Client: The target is the crossover junction endodeoxyribonuclease RusA from Planctomycetota: MVMMLAYPPSVNHYWRHYRGRTVISREGRAFRKNVCALLGGGGPRKPPSGGRIALAMDAFPPDRRRRDLDNIQKPVLDALEHAGVYQDDSQIDLLVTRRREVVPGGRLEVDVTPLPLHRCPICGAGLN

The starting minibinder is: SEDDEDYLNLLITARVDGKPLVVKPKLHKKTGTMPVKVGDVEIEIGFKSLDPRIIKLGAAIVAYKLSKKPVESVSVVEQ

Consultant: All structures and binding effects here are predictions, not measurements.

Client: What does I61->R do to the binder?

Consultant: The modelled interaction gets weaker. I61, on the binder's helix, rests against target V96 and I122. With arginine the binder cannot be placed reliably, perhaps because a charge suits those hydrophobic neighbours poorly.

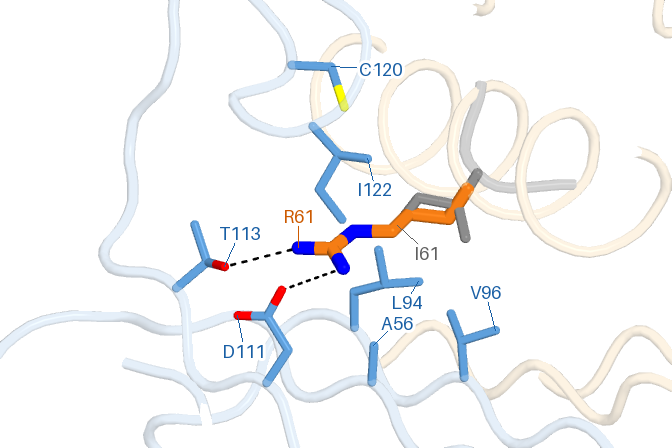
I61->R near target V96 and I122, with the old side chain gray, the new one orange and target residues blue. Each close-up shows one of several predicted models, with close polar atoms joined by dashes; only those that persist from model to model count as bonds in the text.

Client: And K56->L, on the same helix?

Consultant: Predicted affinity is essentially unchanged. Lysine and leucine both lie against target L127, so the extra hydrophobicity seems to add little.

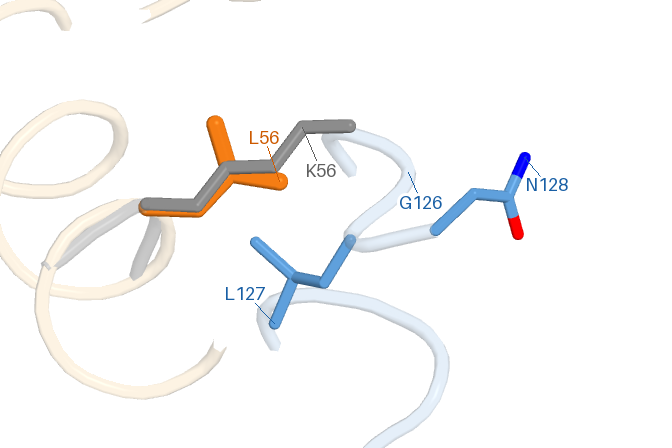
K56->L beside target G126, L127 and N128.

Client: What about F47->E?

Consultant: The predicted effect is strongly negative. F47 belongs to the binder strand that pairs with a target strand, and it contacts target L94. Glutamate yields no dependable complex, plausibly because a carboxylate cannot replace that nonpolar contact.

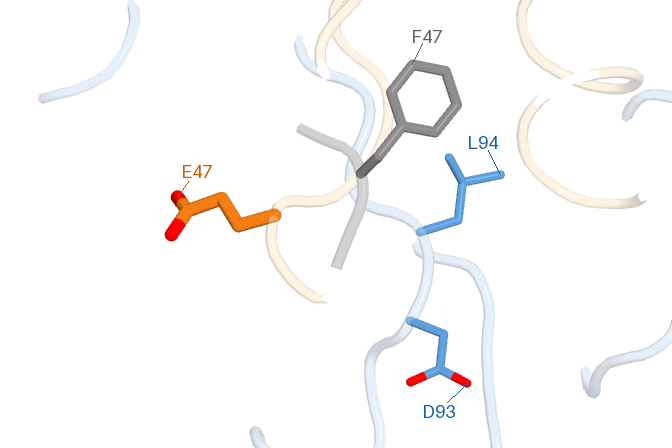
F47->E near target D93 and L94.

Client: How does E44->L fare?

Consultant: It is expected to enhance affinity greatly, and this design becomes the reference for further substitutions. This strand position keeps its backbone hydrogen bond to target T97, while leucine adds contact with L69 and D70 on a target helix. Better packing probably helps, as may removing a negative charge near D70.

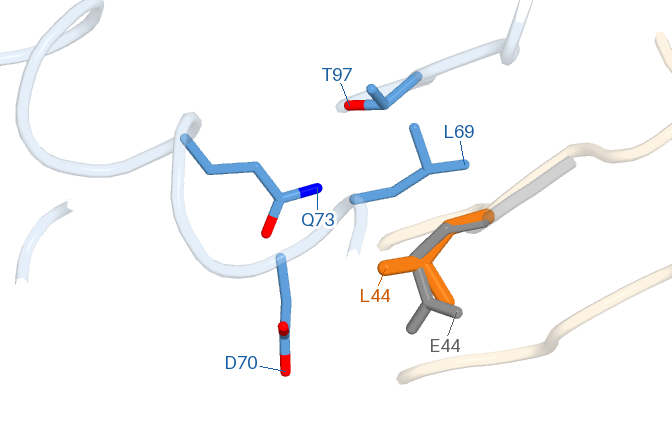
E44->L with target L69, D70, Q73 and T97.

Client: What happens with V41->W/R53->Q?

Consultant: The modelled interaction gets much weaker. Both original residues only graze the target. W41 on the strand now leans on target R98, and Q53 on the helix hydrogen-bonds to the target L117 backbone. However, binder E42 loses its packing against target R99, L44 its contact with target L69, and S49 its backbone bond to target D93. Those losses may outweigh the gains, though neither substitution can be blamed alone.

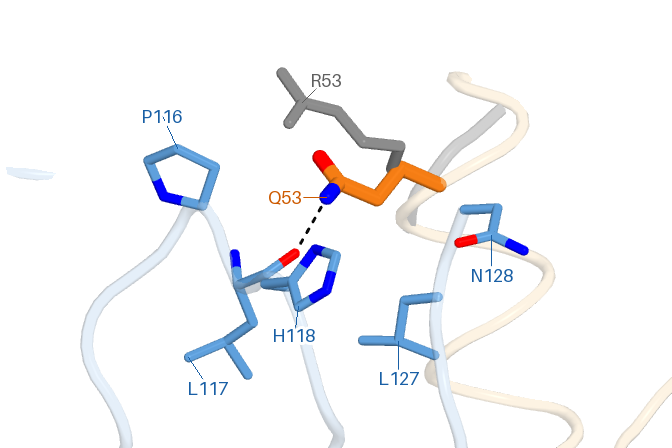
R53->Q near target P116, L117 and H118.

Client: And L44->M/K48->L?

Consultant: This pair is expected to reduce affinity sharply. In the reference, binder L44 meets target L69 and D70, while loop residue K48 lies against target I92, D93 and L95. The new complex is too uncertain to show what either replacement does.

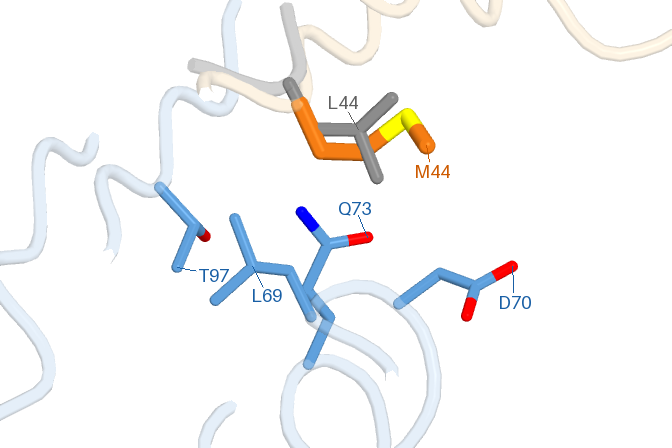
L44->M beside target L69, D70 and T97.

Client: What about I54->L/L57->Q, both on the helix?

Consultant: The predicted effect is positive, and both join the reference. L54 keeps contact with target D93 but gives up L94 and L115. Q57 leaves target L94 and C120, stays against L117 and L127, and gains a hydrogen bond to the L117 backbone. Binder K48 also gains a bond to the target S90 backbone, while binder S49 loses target D93. An amide may suit that loop backbone, but the credit belongs to the pair.

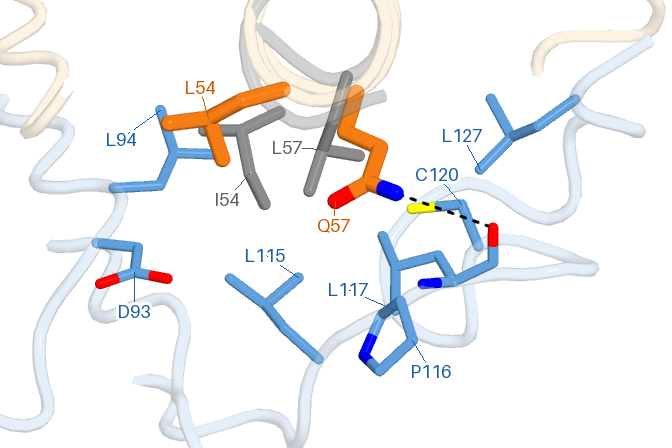
I54->L/L57->Q with target D93, L94, L117 and L127.

Client: How does L54->Y/Y64->R compare?

Consultant: The modelled interaction becomes far weaker. Binder L54 normally touches target D93, and Y64 covers target I122 and C123. Crowding at 54 or a lost aromatic contact at 64 could be responsible, but no trustworthy arrangement emerges to tell.

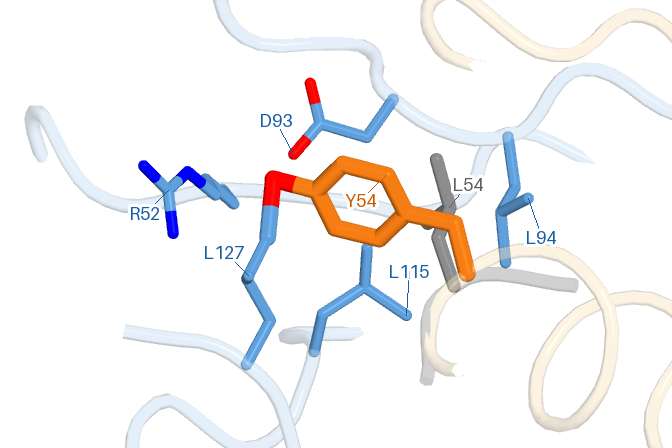
L54->Y near target D93, L94 and L115.

Client: And L54->M alone?

Consultant: It is expected to reduce affinity. Methionine keeps target D93 and also reaches L94, while binder V71 loses target C123. A local gain may therefore cost fit elsewhere.

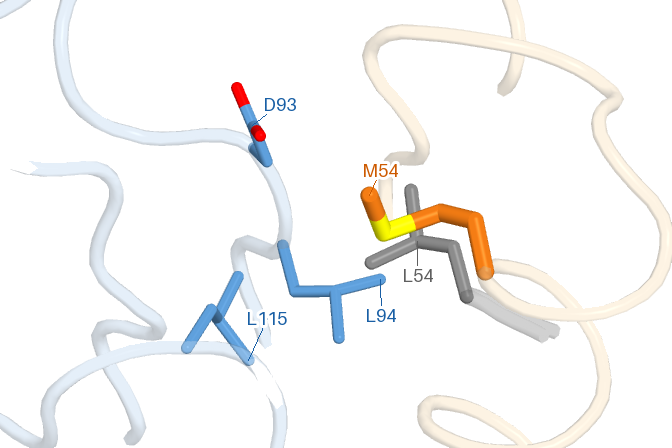
L54->M beside target D93, L94 and L115.

Client: What does I45->A do?

Consultant: The modelled interaction gets stronger, making this the new reference. Isoleucine on the strand presses against target V96, whereas alanine only brushes L95 and V96. Meanwhile binder K65 gains contact with target A56 and a hydrogen bond to the M57 backbone. The smaller side chain may let the helix settle more closely.

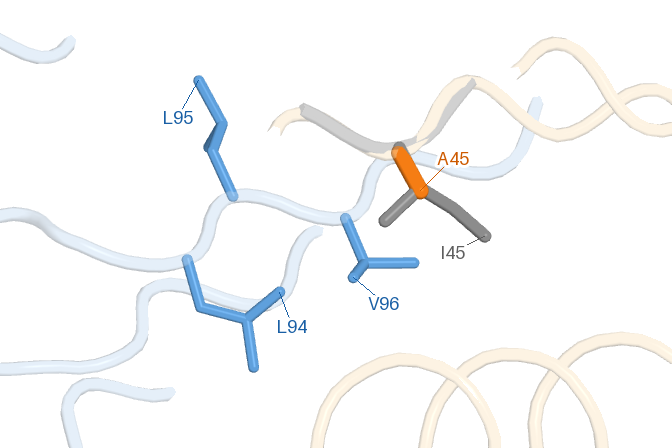
I45->A opposite target L94, L95 and V96.

Client: And I43->E, on the same strand?

Consultant: A large negative effect is predicted. Both side chains contact target R98, but glutamate forms no salt bridge despite the opposite charges. Binder Y64 loses its contact with target C123, V71 its backbone bond to that residue, and K65 its bond to target M57. Isoleucine may help hold the wider interface in position.

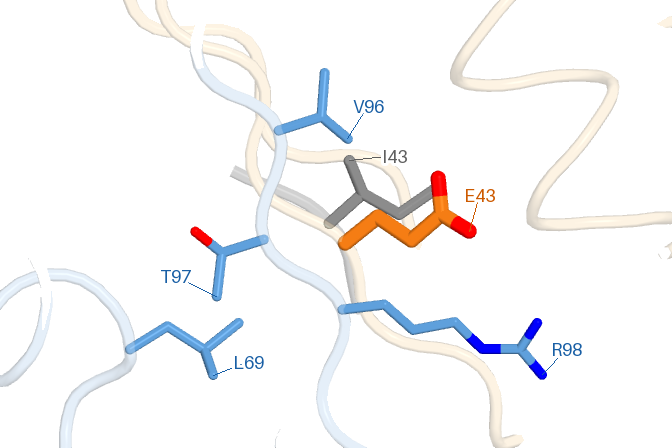
I43->E near target V96, T97 and R98.

Client: What about V41->I?

Consultant: Predicted affinity stays about level, so the reference keeps valine. Either residue touches target R98. Elsewhere, gains at target L94, P116 and L117 appear to offset losses at I122 and C123.

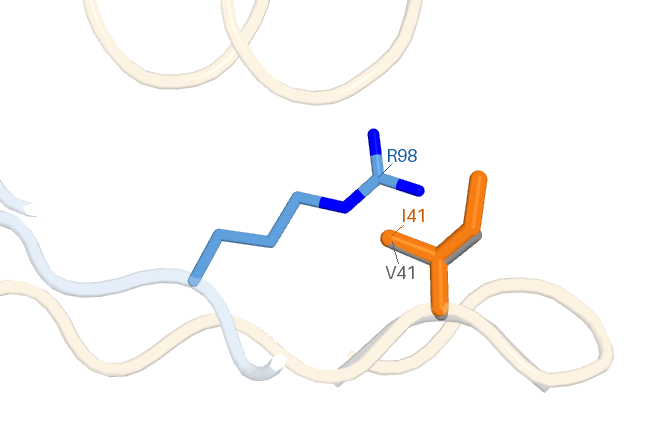
V41->I beside target R98.

Client: How does K48->L do by itself?

Consultant: The modelled interaction weakens. Leucine retains the backbone bond and packing with target D93, but its side chain cannot donate lysine's hydrogen bond to the target S90 backbone. That is the likely cost.

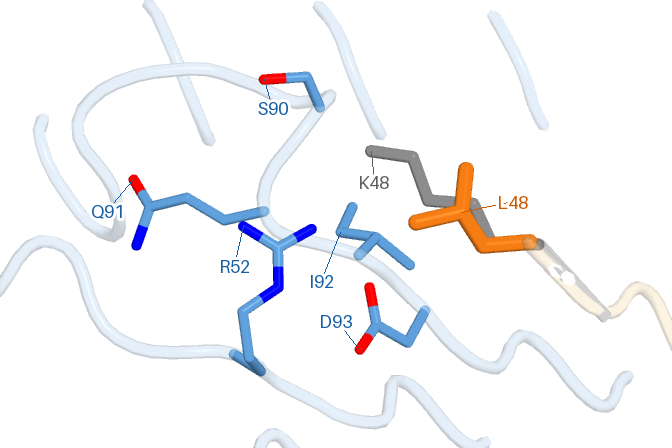
K48->L with target S90, I92 and D93.

Client: And K65->M, on the helix?

Consultant: The predicted effect is neutral, and lysine stays. Methionine keeps contact with target A56 and V96 and the backbone's bond to R98, but loses the D58 salt bridge and the M57 hydrogen bond. Those polar contacts may contribute little net benefit once the cost of shedding water is paid.

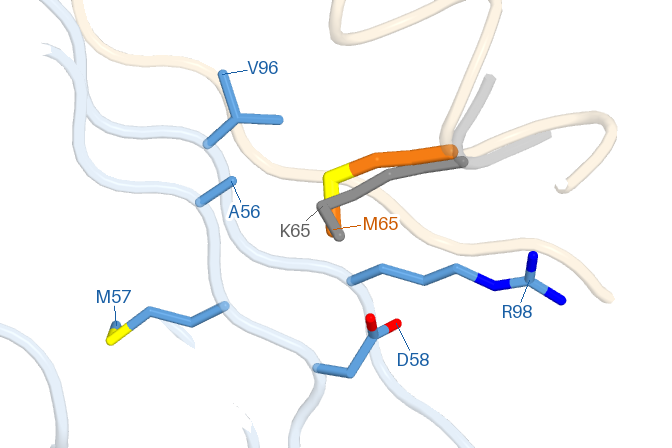
K65->M near target A56, M57, D58 and V96.

Client: What happens with F47->D?

Consultant: It is expected to reduce affinity severely. The ring that meets target L94 is gone, and the binder's placement becomes uncertain. Together with the glutamate design, this suggests that the position tolerates acidic residues poorly.

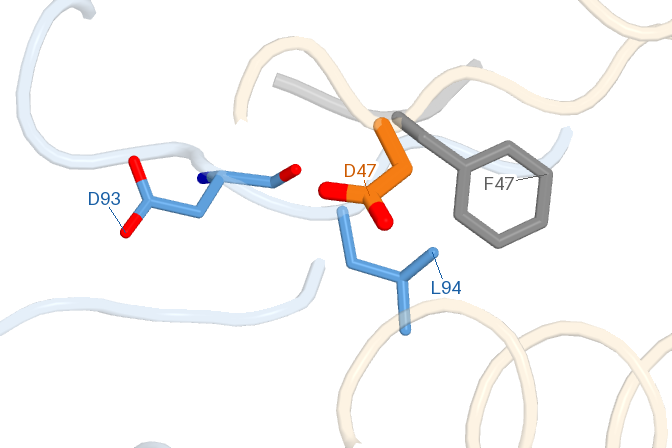
F47->D beside target D93 and L94.

Client: What about A45->L/G46->M?

Consultant: The predicted effect is negative. L45 reaches target V96, and M46 adds packing to its backbone bond with target L95. Yet binder K65 loses its contacts with target A56 and V96 and its bond to M57, so a bulkier strand may displace the helix.

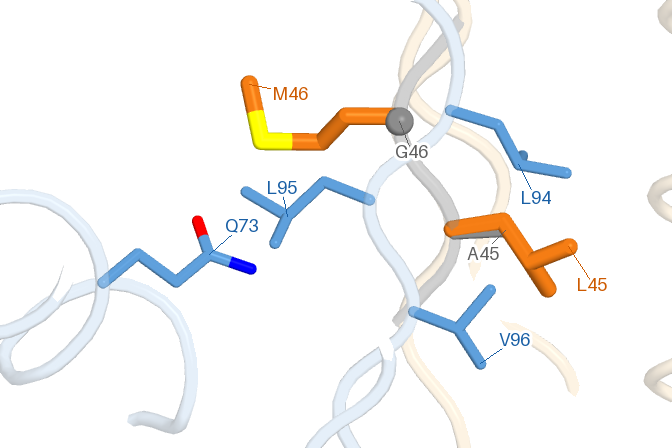
A45->L/G46->M with target Q73, L95 and V96.

Client: And A45->L alone?

Consultant: The modelled interaction again gets weaker. Leucine contacts target V96 more fully than alanine, but binder K65 loses target A56 and the M57 bond, and I61 loses target I122. Leucine thus suffices for a penalty, consistent with alanine also outperforming isoleucine here.

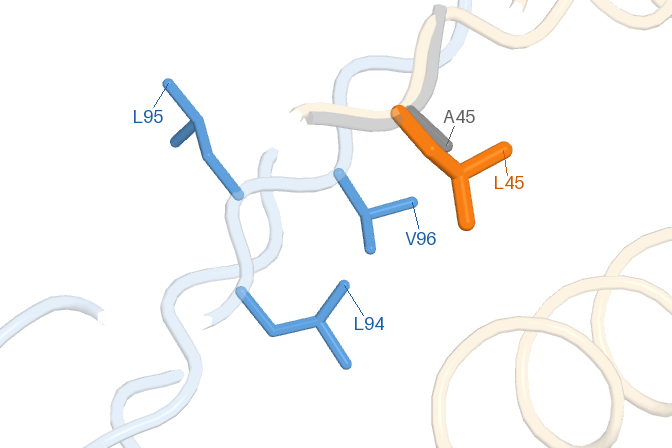
A45->L opposite target L94, L95 and V96.

Client: How does I43->Y/K65->H fare?

Consultant: This design is expected to reduce affinity greatly. Y43 still meets target R98, but H65 keeps only its backbone's bond to R98, losing lysine's packing, salt bridge and bond to target M57. Binder I61 and Y64 lose contacts too. The rings may push the helix away, though their separate effects are unknown.

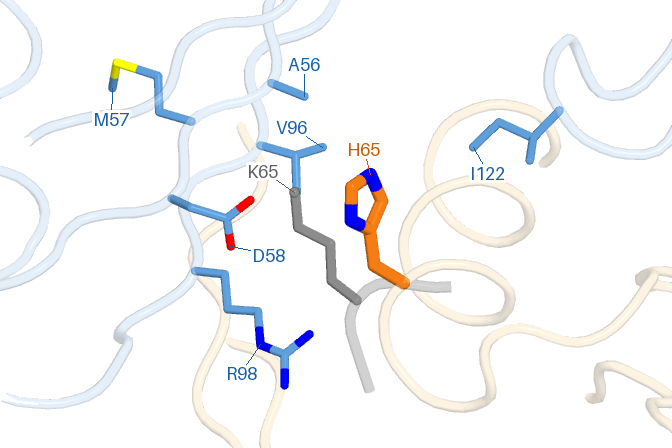
K65->H near target A56, D58, V96 and R98.

Client: And G46->L?

Consultant: No appreciable change is predicted, so glycine remains. The backbone bond to target L95 persists, and leucine adds no contact.

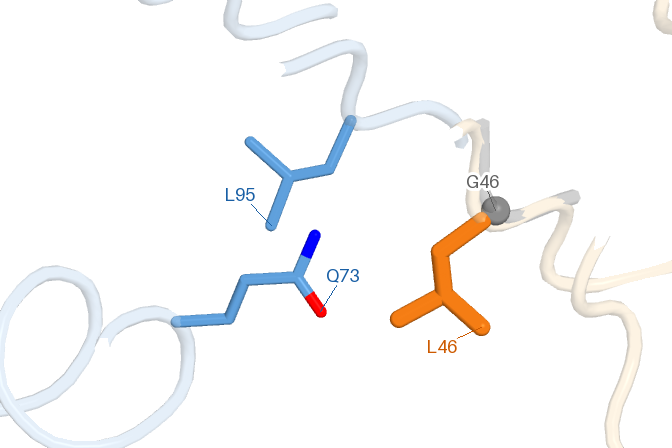
G46->L beside target Q73 and L95.

Client: Which design is best overall?

Consultant: The one carrying E44->L/I45->A/I54->L/L57->Q, whose modelled interaction is much stronger than the starting design's: SEDDEDYLNLLITARVDGKPLVVKPKLHKKTGTMPVKVGDVEILAGFKSLDPRLIKQGAAIVAYKLSKKPVESVSVVEQ

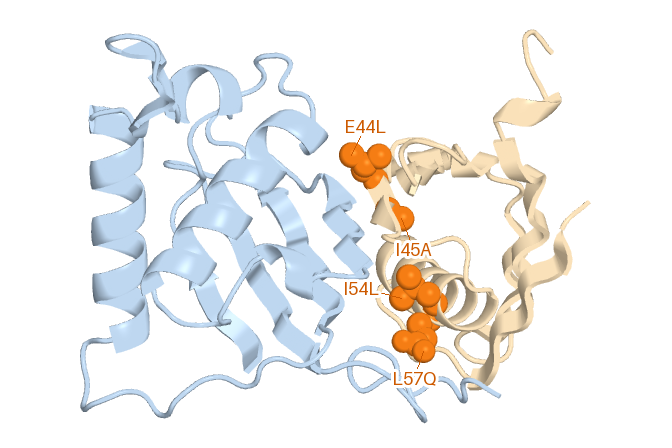
The whole final complex, with the target pale blue, the binder pale orange and the substituted side chains as orange spheres.

Client: What does this target want from a binder?

Consultant: The predictions favor backbone pairing from binder positions 42, 44, 46 and 48 to target R99, T97, L95 and D93. Along that stretch, they prefer leucine at 44 against target L69 and D70, small alanine at 45, isoleucine at 43 beside target R98, phenylalanine at 47 on target L94, and lysine at 48 bonding to target S90.

On the binder's helix, they favor L54 paired with Q57, which bonds to the target L117 backbone, and hydrophobic I61 against target V96 and I122. Binder Y64 and V71 cover the target loop around C123, and position 65 accepts lysine or methionine.

They argue against acidic residues at 43, 44 and 47, arginine at 61, methionine at 54 and bulk at 45. An added contact seems worthwhile only when the strand and helix can both stay seated.